Single swaps in a nanobody designed against the nuclear protein SET

The target was the bacterial nuclear protein SET, with this sequence: MLVVRDTDSKGRGVFAQKDFAKGEVIEKACVIVIPKKQVKLIVQTVLFNYYFNWHGESGAIALGLTSLFNHSYHPNALYVKNFAKRVIEVIAYQDIDAGEEITVNYNGRVDDVSPVWFDVV

The starting nanobody, numbered sequentially along its chain, was: DVQLVESGGGLVQAGGSLGLSCAASGTLSKINIMGWYRQAPGKQREMVATSNRRGNTYYADSAKGRFTISRDNAKNTVYLQMNSLKPEDTAVYYCNYKQWDSSGEPSDYWGQGTQVTVSS

The two are predicted to dock like this:
């Protein structure tokens, strides 16, 4: 179970309402695939902030909370894209206690320390 | 309340490379996108490349495979690496910064432009 809360430093964040074991699927988010021809129509809109690159120059908008997870260089979760099933899974990278914020590395790797597009606090 | 400072630009021979940069300062929102547009003489301004806060990118067909957009969030700076330049890439290149406040109200900011000239 997940909850969205305001945070002082990052805006909104996603928090665990139960314990998650390492390897547990936290969320399986269906995506709306944006065909290649339509991607240009959204890249200048607010939706591009929540946008994932997808297969074959297409894009995706995830349903649910998947686009709201904050970045950490020491994340407790990761994304896994399944292009065929049109889902993104958020998977616990380590045990997560109820009440903890769930975070991912936006660069796609849990140990990647490359700069990201906004401040990390 | 956002200022954009562009740099790079200049004259280069066909087949060459140039890097552009654009640093944003002022009252910056966490919900933003940054991109590059260009305008050749007698033509309308066109998008070249844009990047969201997650590093997901979009490239115009004319830029794919030759240009790379990237960001350094610690410096609030967006870059455009342009390789294999052609005379057709000659244009004024503009940095664009779009942000949305907590109410979802958009603000749109443009740099002054930097000239890129590719000689044959």
């Amino acid at each position: 179970m997940l909850v969205v809360r305001d945070t002082d430093s990052k805006g909104r964040g996603v928090f665990a309402q139960k314990d998650f074991a390492k390897g547990e699927v936290i969320e399986k988010a269906c995506v709306i695939v944006i065909p290649k021809k339509q991607v240009k129509l959204i890249v200048q809109t607010v939706l591009f902030n929540y946008y994932f690159n997808w297969h074959g120059e297409s894009g995706a908008i995830a349903l649910g909370l998947t686009s709201l997870f904050n970045h950490s260089y020491h994340p407790n979760a990761l994304y896994v894209k399944n292009f065929a099933k049109r889902v993104i899974e958020v998977i616990a990278y380590q045990d997560i206690d109820a009440g903890e914020e769930i975070t991912v590395n936006y660069n796609g790797r849990v140990d990647d320390v490359s700069p990201v597009w906004f401040d990390v606090v | 309340d956002v200022q954009l400072v562009e740099s790079g630009g200049g004259l280069v021979q066909a087949g060459g490379s140039l890097g552009l940069s654009c640093a944003a300062s002022g009252t910056l929102s966490k919900i933003n996108i940054m991109g590059w547009y260009r305008q050749a003489p007698g033509k309308q301004r066109e998008m070249v490349a844009t990047s969201n806060r997650r590093g997901n990118t979009y490239y115009a067909d004319s830029a794919k495979g030759r240009f790379t957009i990237s960001r350094d969030n610690a410096k609030n700076t967006v870059y455009l690496q342009m390789n294999s330049l052609k005379p057709e890439d000659t244009a004024v290149y503009y940095c664009n910064y779009k942000q949305w406040d907590s109410s979802g109200e958009p603000s749109d900011y443009w740099g002054q432009g930097t000239q890129v000239t590719v000689s044959s």

All structures and effects on binding were computed from models of the interface, and none was measured.

The first mutant carried leucine in place of Tyr58, in CDR2, and the swap was predicted to hurt binding. Tyrosine had rested against Val39, Lys40 and Val43 on a target helix. Leucine reached the same residues, but the binder's Met47 lost touch with target Val43 and Gln44. The broad ring probably supported this patch better than a shorter, branched side chain.

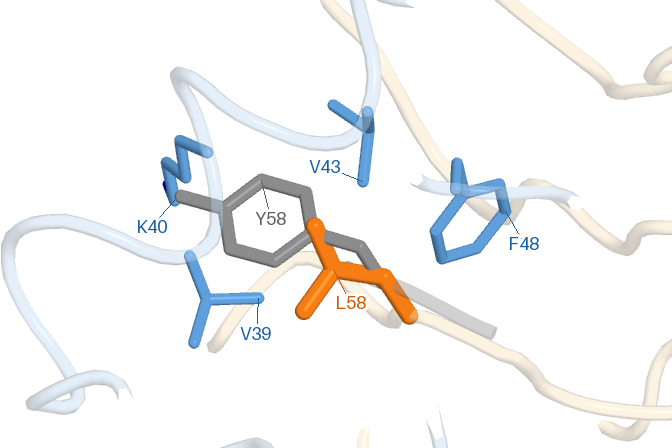
Leucine in place of Tyr58 near target Val39, Lys40, Val43 and Phe48, with the old side chain gray, the new one orange and target residues blue. The close-ups each come from a single predicted structure, whose polar contacts are dashed; some don't hold up in repeat predictions, and the text doesn't count them.

Introducing asparagine in place of Gly55, also in CDR2, was expected to leave binding intact. Glycine had only grazed target Asn53 and Trp117, whereas asparagine made a hydrogen bond to the backbone of target Tyr106. The extra bond brought no evident benefit, and glycine was kept.

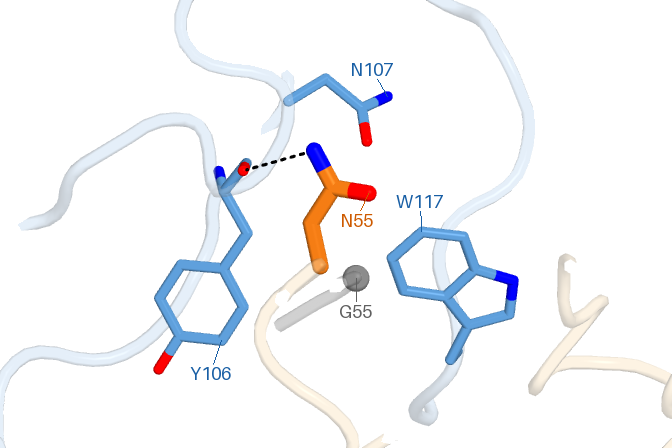
Asparagine in place of Gly55, with target Tyr106, Asn107 and Trp117.

The mutant with aspartate in place of Tyr58 was predicted to lose a great deal of affinity. It could not be placed on the target with confidence, so its contacts were unknown. A short, charged side chain would be poorly suited to the target's valines, and together with the leucine result this suggested a need for both size and nonpolar surface.

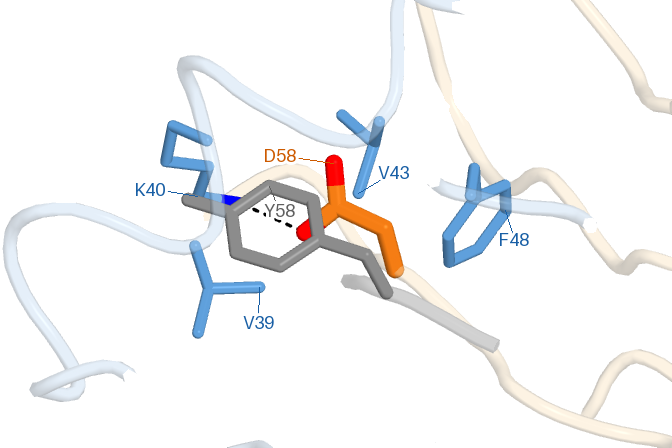
Aspartate in place of Tyr58, with target Val39, Lys40, Val43 and Phe48.

For aspartate in place of Trp100, in CDR3, the computed result was a gain over the parent. Tryptophan had lain across target Gln44, Thr45 and Val46, while aspartate met target Tyr50 and formed a hydrogen bond with it. The binder's Ile33 gained contact with target Val46 and Asn49, although its Lys30 and Asn32 each lost a hydrogen bond. A small hydrogen-bond acceptor apparently suited this site better than a bulky ring, and the mutant became the parent.

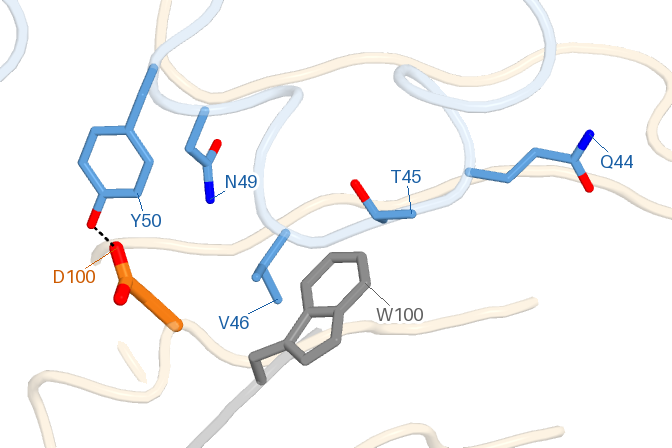
Aspartate in place of Trp100, with target Gln44, Thr45, Val46, Asn49 and Tyr50.

Tyrosine in place of Asn56, in CDR2, seemed inconsequential for predicted binding. In the new parent, asparagine touched only target Phe48. The ring extended that contact to target Tyr51, Phe52 and Asn53, but the binder's Thr50 parted from target Val43. Covering more surface did not by itself help, and the swap was dropped.

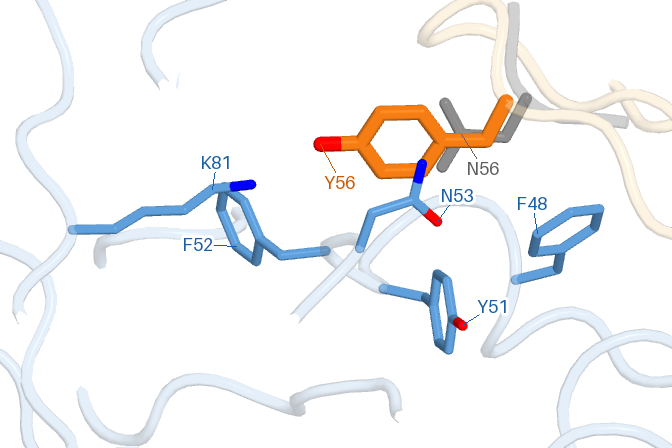
Tyrosine in place of Asn56, with target Phe48, Tyr51, Phe52, Asn53 and Lys81.

With valine in place of Ile31, in CDR1, the parent was matched as a predicted binder. Isoleucine had reached target Lys10 and Asn49, and the shorter valine retained only Asn49, while the binder's Asp100 picked up target Val46. The contact with Lys10 appeared dispensable, but the parent stayed as it was.

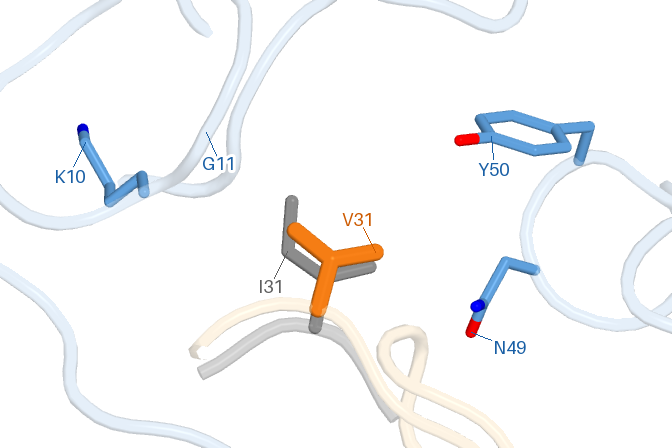
Valine in place of Ile31, with target Lys10, Gly11, Asn49 and Tyr50.

Phenylalanine in place of Asn56 neither helped nor hurt modelled binding and was not retained. Like asparagine, it touched only target Phe48. The binder's Thr50 traded its packing against target Val43 for a hydrogen bond to that residue's backbone, and its Lys98 bonded to the backbone of target Gln44. Position 56 seemed to accept an amide or a ring equally well.

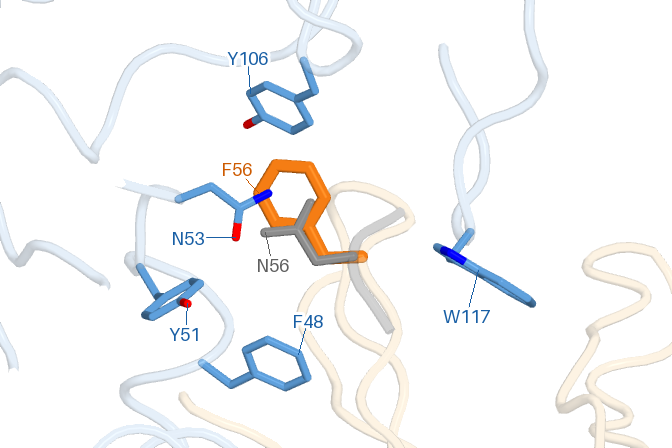
Phenylalanine in place of Asn56, with target Phe48, Tyr51, Asn53, Tyr106 and Trp117.

Introducing glutamate in place of Gln99, in CDR3, was predicted to raise binding. Both side chains merely brushed target Val46, so direct contacts did not explain the gain. Elsewhere, the binder's Lys30 and Lys98 gained hydrogen bonds to the backbones of target Asp8 and Gln44, respectively, and its Ile31 left target Asn49. The added charge may have acted indirectly, by influencing how the loops settled. This mutant became the parent, carrying both Glu99 and Asp100.

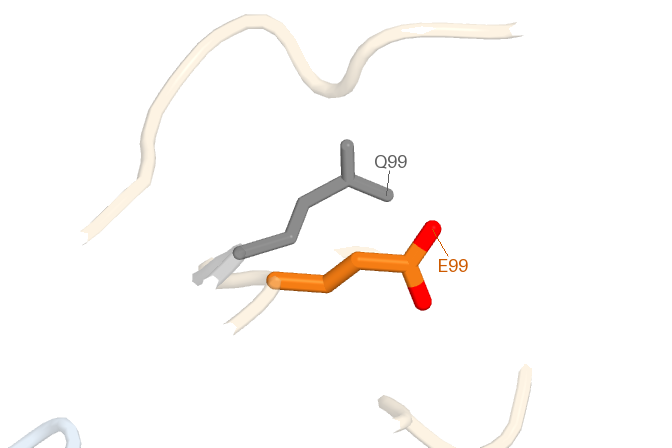
Glutamate in place of Gln99, with no target residue near enough to be drawn.

The mutant with tyrosine in place of Asn56, now made in this parent, was expected to keep the same affinity. The ring again added target Tyr51, Phe52 and Asn53 to the existing contact with Phe48, this time with no loss elsewhere. That strengthened the inference that extra packing here was worth little, and asparagine remained.

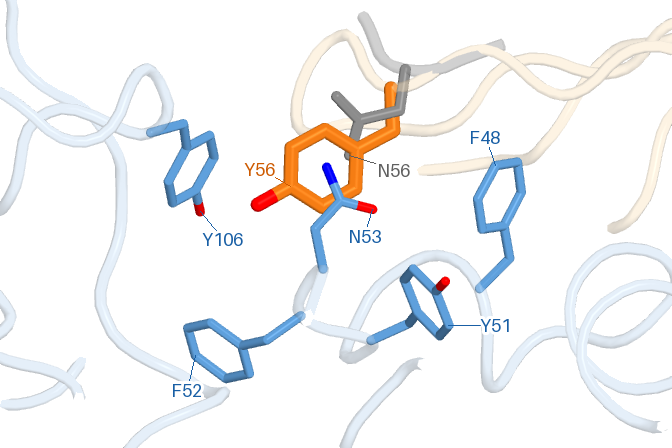
Tyrosine in place of Asn56, with target Phe48, Tyr51, Phe52, Asn53 and Tyr106.

For threonine in place of Ile31, the modelled result was parity with the parent. Isoleucine had leaned on target Lys10, whereas threonine scarcely reached either Lys10 or Asn49. The binder's Asn32 regained a backbone hydrogen bond to target Asn49. As with valine, a smaller side chain seemed to cost nothing, even a polar one, and the parent was unchanged.

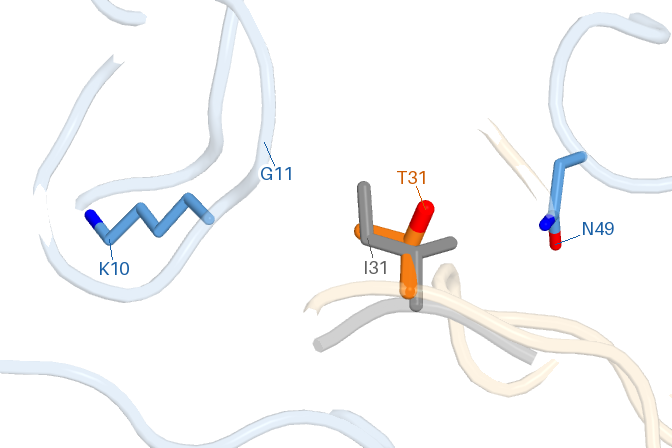
Threonine in place of Ile31, with target Lys10, Gly11 and Asn49.

Leucine in place of Asp101, in CDR3, appeared unfavorable to predicted binding. Aspartate had formed a salt bridge with Arg12, on a target strand, and a hydrogen bond to its backbone. The leucine side chain could supply neither and found no lasting partner. A new salt bridge between the binder's Lys64 and target Glu57 did not make up the difference. Losing the charge pair with Arg12 was the likely cost, and aspartate was kept.

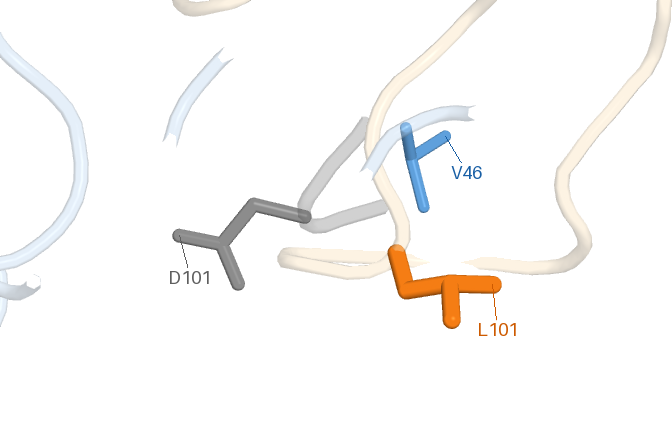
Leucine in place of Asp101, with the old binder superimposed on the new pose and target Val46 drawn.

With serine in place of Lys30, in CDR1, the parent remained the better predicted binder. Lysine had lain along target Asp8 and Ser9 and made hydrogen bonds to the backbones of Thr7 and Asp8 in the same loop. Serine managed only a bond to the backbone of Ser9. The binder's Asp100 and Asp101 also lost hydrogen bonds, to target Asn49 and Arg12 respectively. Lysine's reach, and perhaps its positive charge beside an aspartate, seemed to help secure this loop.

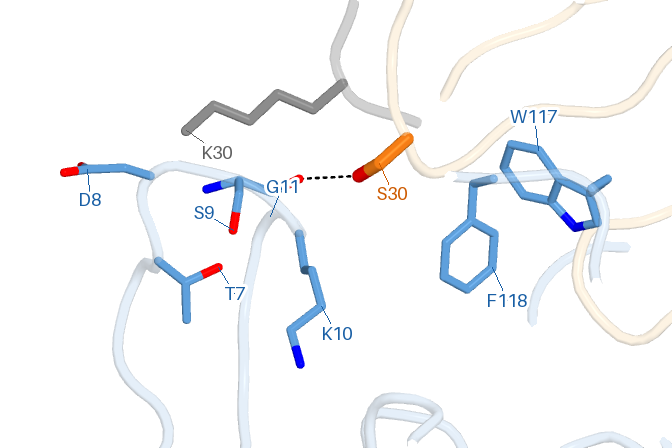
Serine in place of Lys30, with target Thr7 to Gly11, Trp117 and Phe118.

Tyrosine in place of Asp100 was computed to hurt binding and was discarded. In this parent, aspartate touched target Val46 and formed hydrogen bonds with Asn49 and Tyr50. Tyrosine gave up both bonds and lay against target Thr45 and Val46, much as the original tryptophan had. The binder shifted on the target, and its Lys30 lost hold of target Asp8. Both aromatic residues thus fared worse than aspartate, probably because neither reproduced its compact polar fit.

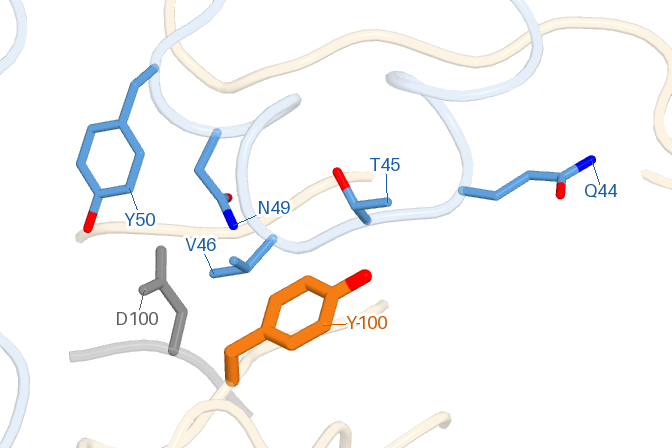
Tyrosine in place of Asp100, with target Gln44, Thr45, Val46, Asn49 and Tyr50.

Introducing leucine in place of Ser51, in CDR2, left predicted binding about the same. Neither residue did more than skim target Phe48, so the added nonpolar bulk apparently had little to engage. Some contacts elsewhere lapsed, including that of the binder's Arg71 with target Trp117, without a clear penalty. Serine was retained.

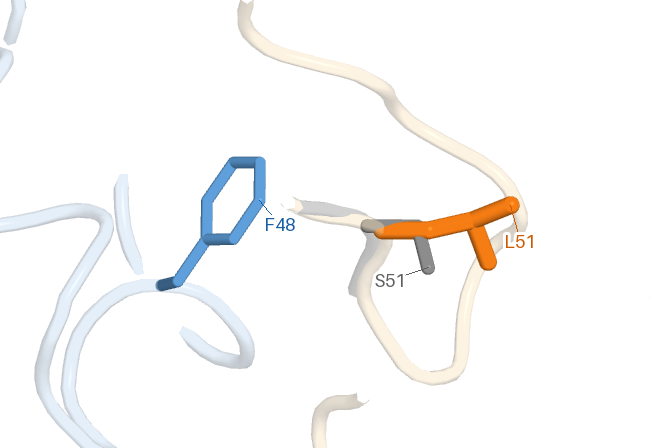
Leucine in place of Ser51, with target Phe48.

The mutant with arginine in place of Asn52, in CDR2, was predicted to lose affinity and was set aside. Asparagine had nestled against target Phe48 and Asn49, bonding to the backbone of Phe48 and, through its own backbone, to target Trp117. Arginine kept the packing but lost both hydrogen bonds, which suggested that a short amide fitted a spacing that the long, charged side chain could not.

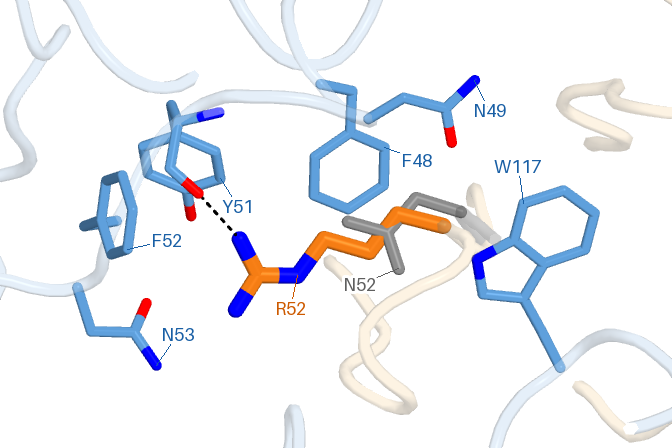
Arginine in place of Asn52, with target Phe48, Asn49, Tyr51, Phe52, Asn53 and Trp117.

The best design overall carried glutamate in place of Gln99 and aspartate in place of Trp100. It was predicted to bind far better than the starting nanobody, although its modelled interface was only moderately certain.

Its sequence was: DVQLVESGGGLVQAGGSLGLSCAASGTLSKINIMGWYRQAPGKQREMVATSNRRGNTYYADSAKGRFTISRDNAKNTVYLQMNSLKPEDTAVYYCNYKEDDSSGEPSDYWGQGTQVTVSS

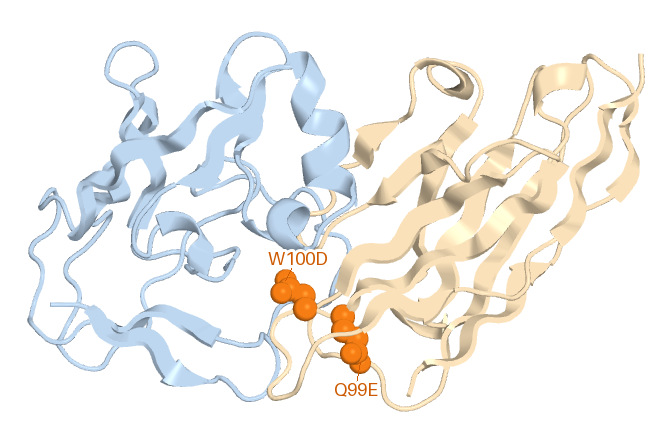
The final complex, with the target pale blue, the binder pale orange and the side chains that differ from the start shown as orange spheres.

Taken together, the predictions favored a binder with a broad aromatic ring at position 58, against the target's Val39, Lys40 and Val43, and well-placed polar groups elsewhere. These were Asp100 for target Asn49 and Tyr50, Asp101 for target Arg12, Asn52 for the target backbone at Phe48, and Lys30 for the target loop around Asp8. Glutamate was preferred to glutamine at position 99, for reasons that remained unclear. The binder's Ile33, Arg53 and Lys98 also made several contacts each but were never varied, while positions 31, 51, 55 and 56 tolerated the swaps tried without benefit. The predictions argued against a smaller or acidic residue at 58, an aromatic ring at 100, a nonpolar residue at 101, a short side chain at 30 and a long, charged one at 52.